# Fitting a minibinder to the helices and loops of terminase

This site on terminase posed a problem of mixed chemistry. Arginines and lysines lay beside greasy side chains, exposed backbone ran through the loops, and phenylalanines sat among acidic residues. A binder had to cover the oily surfaces while accommodating the polar groups between them.

All structures and binding effects here were computed, and would need experiments to confirm them.

Target sequence: MAIKKELTKEERVKKEINRLKRIYKDMPKDTLLVVEGLIVEAADLRVRLEDIRKDLDENGYDEMFSQSENQDPYERERPQARRYISMNKNYQSIMKQLGDYVPKIPPEPKKKSDGFDEFVMDR

Starting 65-residue minibinder: SREYIVKILQEDAKDIFEELKKDEKAYEKAKNFIKKLTSESLQKMALIYLNDFDKFVEILKRAAQ

This is the structural model for those sequences.
């Protein structure tokens, strides 16, 4: 009996893995082996990034730090802020690779507009 | 293929609208929104689904209004 309100980190990762797998499920086995590894890493990073972002939003990007107990504290960027930037770059790189495996849909023979770009950009 | 991408996005849309407890009319609007997208827009929607799932959900909710 799953309580949907507060998922564990592991449950969130599994949910994200399952979401990403849906788009690739009919790929050849050799492709699936590569994509599956990327999916697992991407799902883990997404969940970690969500948690770090929540922490940064709640607690700020800076902290008071002292090199030792005998030195006056000074303000510095929290390690989580630096970690977020690095992990997000890695995540975006993996997601670009996953995007490259999405099946290409041939463009329409004639130029058409359906208003989608305007609809999406309205926000 | 186009049909495959449409099917996957529509299946996820169904799950989303069931979780949101939306009625069948809302889902039918979202389903038709996905179906009538041009190939270029459908490709973009698939990438949004992949890269920004929250945006994907927002777009479908707006389409179902």
């Amino acid at each position: 009996m799953a309580i949907k309100k507060e998922l564990t980190k592991e449950e969130r990762v599994k949910k994200e893995i399952n979401r990403l797998k849906r788009i690739y499920k009919d790929m050849p086995k050799d492709t699936l082996l590569v994509v599956e590894g990327l999916i697992v890493e991407a799902a883990d990073l997404r969940v970690r990034l969500e948690d770090i972002r929540k922490d940064l939003d709640e607690n700020g990007y800076d902290e008071m730090f002292s090199q030792s107990e005998n030195q006056d504290p000074y303000e510095r960027e929290r390690p989580q802020a630096r970690r977020y930037i690095s992990m997000n770059k890695n995540y975006q790189s993996i997601m670009k690779q996953l995007g490259d495996y999405v099946p290409k849909i041939p463009p329409e023979p004639k130029k058409k507009s359906d208003g989608f770009d305007e609809f999406v950009m309205d926000r | 293929s186009r049909e495959y991408i449409v099917k996957i996005l529509q299946e996820d849309a169904k799950d989303i609208f069931e979780e949101l407890k939306k009625d069948e009319k809302a889902y039918e609007k979202a389903k038709n929104f996905i179906k009538k997208l041009t190939s270029e827009s459908l490709q973009k929607m698939a990438l949004i689904y992949l890269n920004d799932f929250d945006k994907f959900v927002e777009i479908l909710k707006r389409a179902a209004q």

Each variant was made from the best design so far and compared with it.

## The central helices and the phenylalanine patch

The first variant combined L50M and E58V. Binder L50, in helix 3, lay against target M95 and L98, while E58 had no lasting contact. Introduced into this binder, the pair was a predicted setback for binding and was dropped. Methionine kept a backbone hydrogen bond to target R19 but shifted to L20 and I23, and valine stayed clear of the target. The flexible methionine may have fitted less well, though neither edit was tested alone.

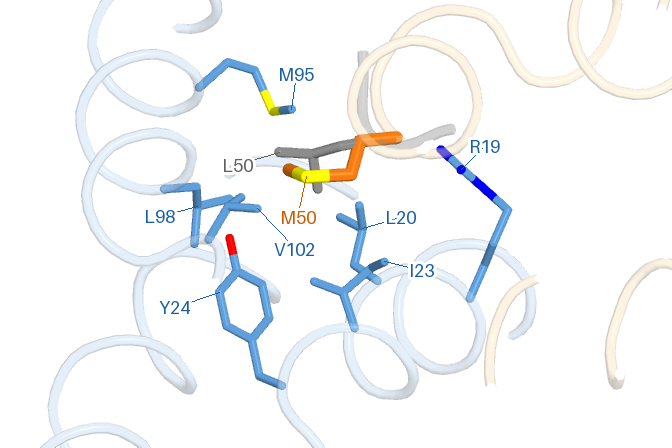
L50M near target R19, L20, I23, M95 and L98, with the old side chain gray, the new one orange and target residues blue. Each close-up shows one of several predicted models, with close polar atoms joined by dashes; the description keeps to bonds found in a majority of the models.

R62H changed a helix 4 arginine that touched target F119 and R123 and hydrogen-bonded to the F119 backbone. Our calculations indicated that it was neutral toward complex formation, so arginine stayed. Histidine touched both residues without the hydrogen bond, suggesting that the bond contributed little.

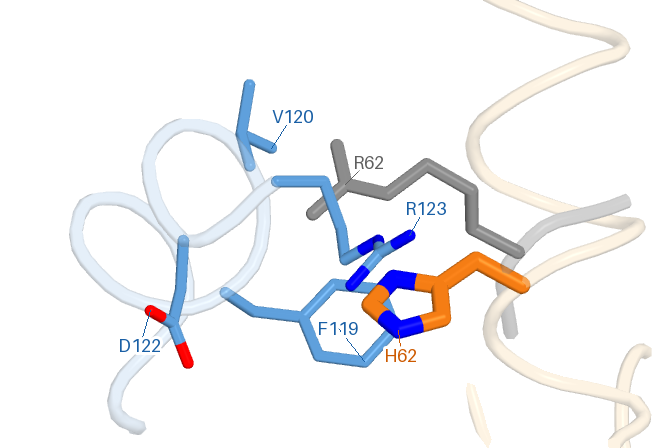
R62H beside target F119 and R123.

Next came I8V and F33W. Binder I8 rested on target R22, and F33 on target F116 and F119. For this variant, predicted affinity rose, and both edits were carried forward. Valine only grazed R22 and I23, tryptophan kept both aromatic partners, and binder Q43 gained a hydrogen bond to the target's P103 backbone. A broader ring might cover the phenylalanines better, but the credit could not be divided.

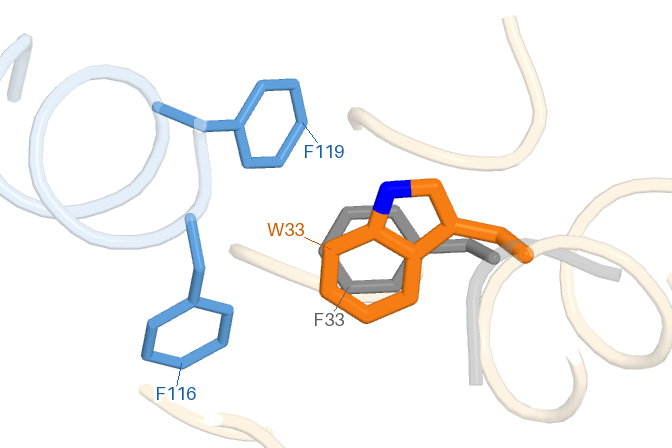
F33W with target F116 and F119.

## Helix 1, helix 3 and the proline-rich loop

Y4H arrived with L37P. Binder Y4 hydrogen-bonded to the backbone of target I23, K25 and D26 and also reached P103, while L37 leaned on target F116. Together, the edits were a modelled setback for binding and were discarded. Histidine bonded to the R22 backbone instead and no longer reached P103, and proline left F116, merely brushing D114. Either loss of nonpolar contact could have been costly.

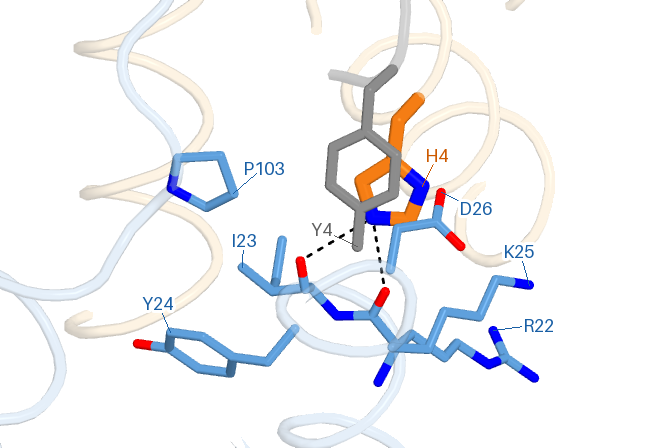
Y4H among target R22, I23, K25, D26 and P103.

I5F and D12E both enlarged helix 1 residues. Binder I5 touched target P103 and I105, and D12 formed a salt bridge with target R22. The calculations found the pair neutral toward complex formation, and it was not kept. Phenylalanine added V102 and glutamate preserved the bridge, but binder Y4 lost P103, so gains and losses may have cancelled.

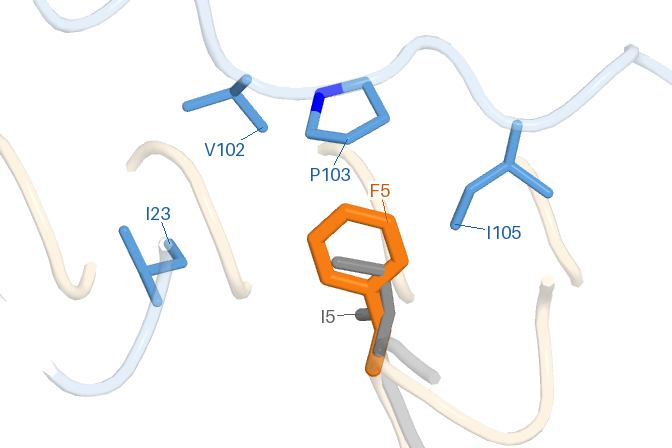
I5F against target V102, P103 and I105.

E19D was paired with S39V. Binder E19 only skimmed target K15, and S39, at the start of helix 3, touched target I105. Predicted affinity fell, and the variant was set aside. Aspartate made no lasting contact. Valine still met I105, but binder Q43 lost its hydrogen bond to that residue's backbone. A branched side chain unable to hydrogen-bond may have suited this spot poorly.

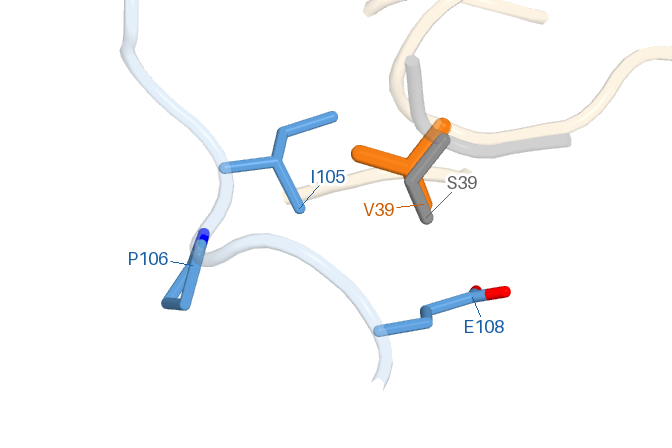
S39V near target I105, P106 and E108.

Another variant joined S39N to L50V, replacing the serine beside target I105 and the leucine against M95 and L98. Introduced into this binder, they were a predicted improvement, and both were retained. Asparagine hydrogen-bonded to the target's P106 backbone, and its own backbone bonded to E108. Valine settled against L20, I23 and V102. Methionine had also moved toward L20 and I23, so that shift alone was an unlikely explanation. Valine's compactness or asparagine's polar contacts may have made the difference.

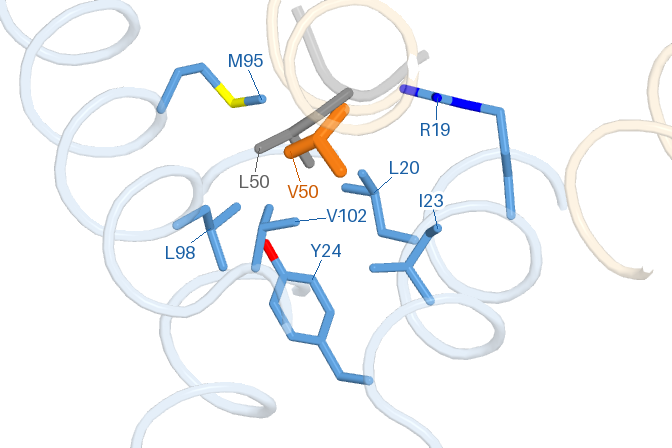
L50V among target L20, I23, M95, L98 and V102.

## Facing the target's basic helix

D12E returned, this time with E19K. Binder D12 and E19 then formed salt bridges with target R22 and K15, respectively. Our calculations indicated no real effect on complex formation, and neither edit was adopted. Glutamate maintained the R22 bridge, while lysine put a positive charge near K15. Tolerance of that reversal suggested that the K15 bridge mattered little.

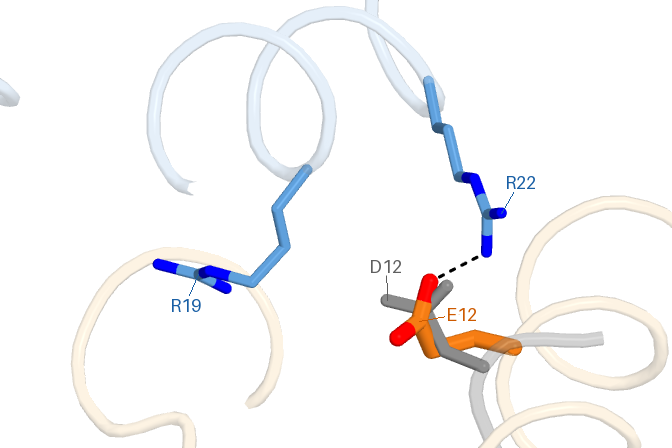
D12E beside target R19 and R22.

D12M, made alone, replaced the aspartate that paired with target R22. Computed affinity rose relative to the best design so far, and methionine was kept. It lay along both R19 and R22. Arginine has a hydrocarbon stem beneath its charged tip, and covering those stems was plausibly worth more than a salt bridge competing with water.

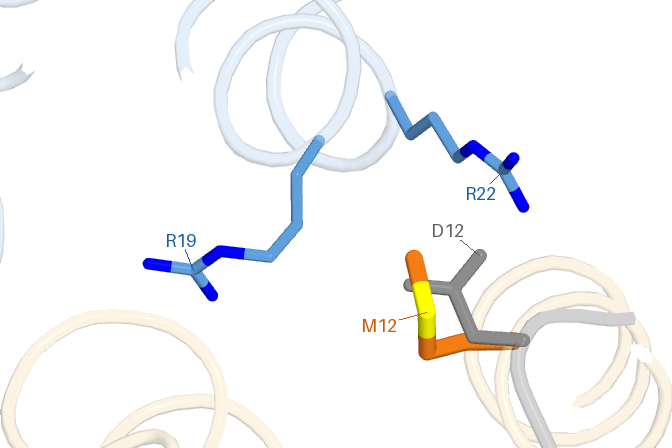
D12M alongside target R19 and R22.

## Helix 2 and the aromatic pair

K21G came with the reversion W33F. Binder K21, in a loop, had no steady partner, while W33 contacted target F116 and F119. The pair was predicted to be a neutral change for binding and was not kept. Glycine made no contact either, and phenylalanine held both rings. This cast doubt on tryptophan's size as the source of the earlier gain.

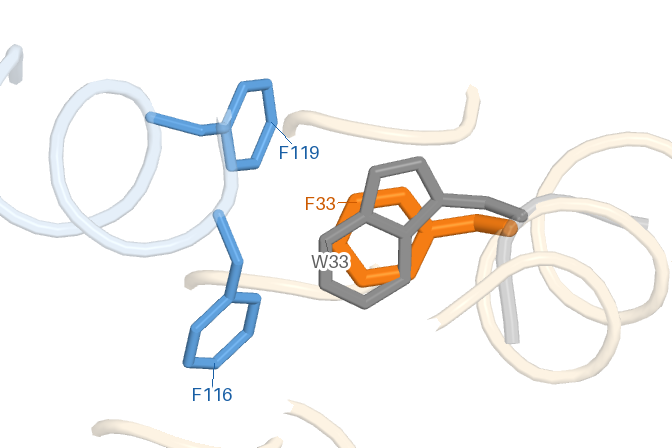
W33F with target F116 and F119.

W33M and I48F exchanged the tryptophan on that same patch and a binder isoleucine that just brushed target F116. In the calculations they left complex formation about as favorable, and the design stayed unchanged. Methionine lost steady contact, but F48 and binder I59 both gained contact with F116, perhaps compensating.

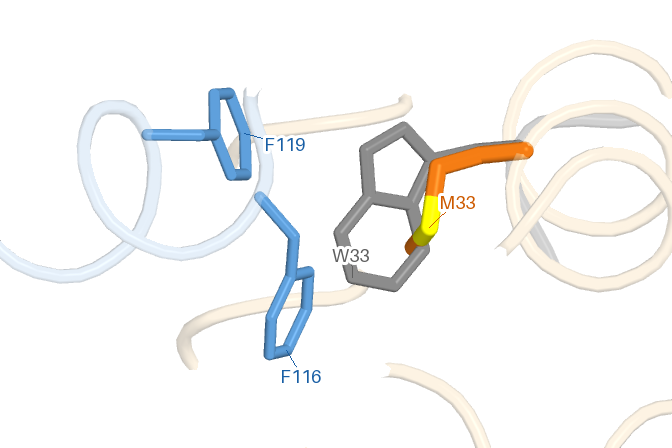
W33M near target F116 and F119.

## Around the target's M95 and P103

Y4M was combined with N51Q. By then, binder Y4 hydrogen-bonded to the target's R22 backbone and touched D26, while N51 scarcely reached target M95 and G99. Predicted affinity rose, and both edits went forward. Methionine gave up the hydrogen bond and rested on P103. Glutamine, one carbon longer than asparagine, settled against M95 and G99 and bonded to the M95 backbone. Either the nonpolar contact or the extra reach could have helped.

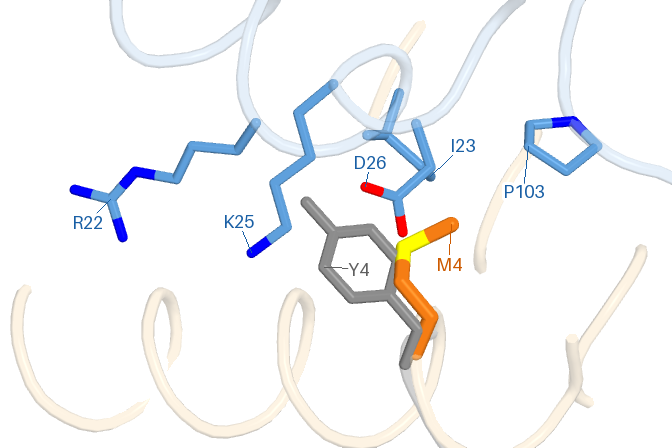
Y4M among target R22, D26 and P103.

W33L and Q43F altered separate patches. Binder W33 covered target F116 and F119, while Q43 lay along target K104 and I105 and hydrogen-bonded to the P103 and I105 backbone. These edits were a large predicted setback for binding and were rejected. The complex could not be modelled reliably, so no new contacts could be read. Phenylalanine cannot make glutamine's side-chain hydrogen bonds, making Q43F a suspect, but leucine may also have left the aromatic patch poorly covered.

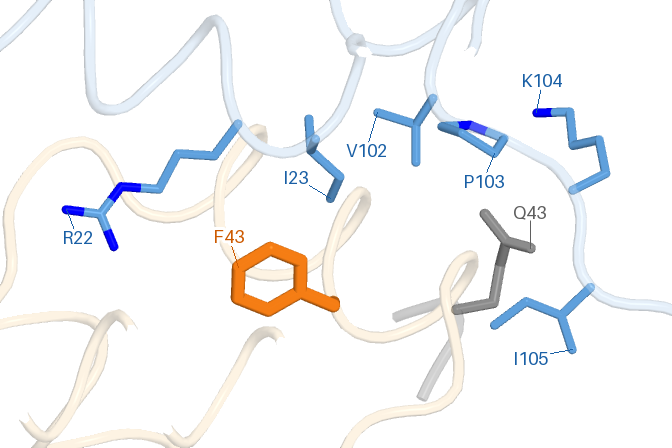
Q43F, laid onto the earlier design's pose, near target P103, K104 and I105.

## Helix 4 and the target's tail

E58A trimmed a binder glutamate that had only fleeting contact with target R123. Our calculations indicated that it was neutral toward complex formation, and it was not adopted. Alanine had no steady partner, and binder R62 lost its hold on R123, suggesting that this edge contributed little.

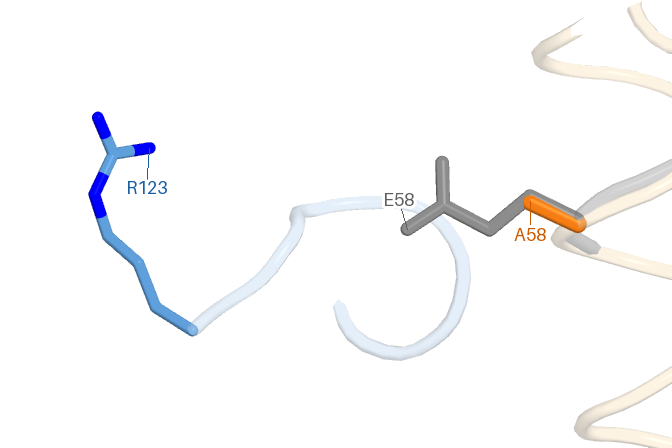
E58A near target R123.

M12Q was tried with R62H. Binder M12 lay along target R19 and R22, while R62 touched target F119, D122 and R123 and bonded to the F119 and R123 backbone. Predicted affinity stayed level, so neither edit was kept. Glutamine touched R19 and hydrogen-bonded to R22, and histidine retained only F119. Position 12 seemed to suit a long, uncharged side chain, even a polar one.

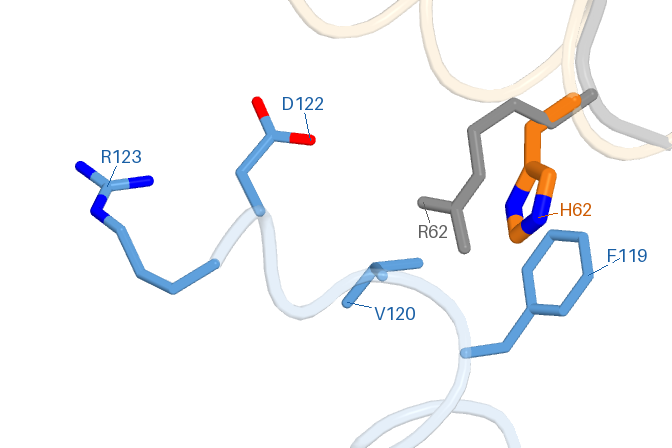
R62H with target F119, D122 and R123.

I59A and R62K shortened the binder isoleucine on target F119 and V120 and the arginine spanning F119, D122 and R123. Introduced together, they were a neutral change for modelled binding and were left out. Alanine kept V120, and lysine kept F119 and its backbone bond. Binder W33 and K55 gained contact with V120, possibly offsetting the losses.

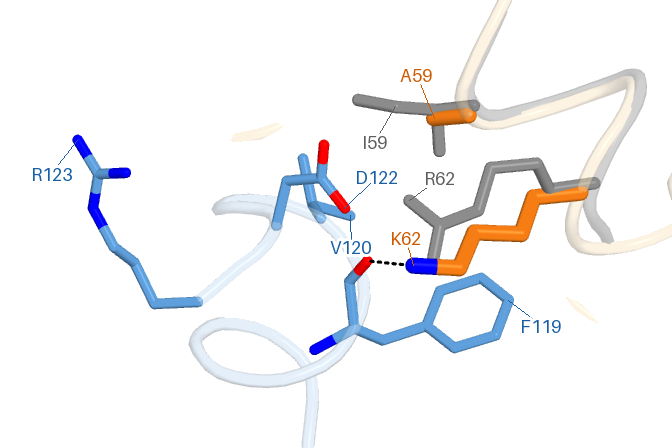
R62K and I59A beside target F119, V120, D122 and R123.

## What this target wants from a binder

The best design overall carried Y4M, I8V, D12M, F33W, S39N, L50V and N51Q. It was predicted to bind far better than the start, with a confidently modelled interface.

Final sequence: SREMIVKVLQEMAKDIFEELKKDEKAYEKAKNWIKKLTNESLQKMALIYVQDFDKFVEILKRAAQ

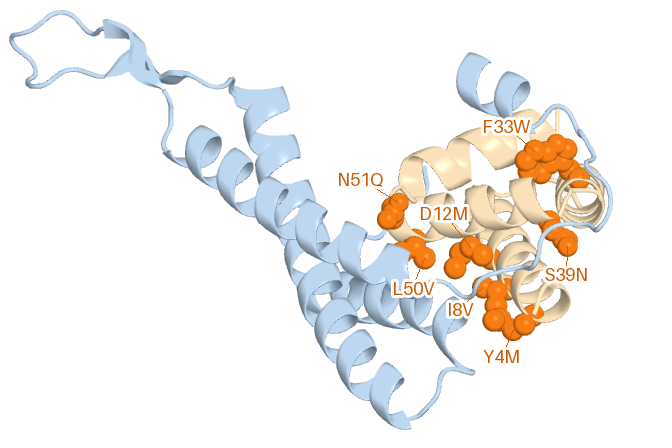
The whole final complex, with the target pale blue, the binder pale orange and side chains that differ from the start as orange spheres.

The predictions favored a long, uncharged residue at binder position 12 across target R19 and R22, the only gain traced to a single edit. Paired edits supported compact valines at 8 and 50 near target I23, methionine at 4 on P103, and amides at 39 and 51 that reached the target backbone. Binder Y49, never varied, also held R19 and I23.

Target F116 and F119 were well served by an aromatic residue at binder position 33, with L37 and M45 adding nonpolar cover on F116. Binder positions 19, 58 and 62 appeared forgiving.

The predictions argued most strongly against replacing binder Q43 with phenylalanine while shrinking W33 to leucine. They also disfavored histidine at 4, proline at 37, valine at 39 and methionine at 50, though each came with a second edit. Overall, they favored covering the target's greasy surfaces, arginine stems included, while offering polar partners to its exposed backbone.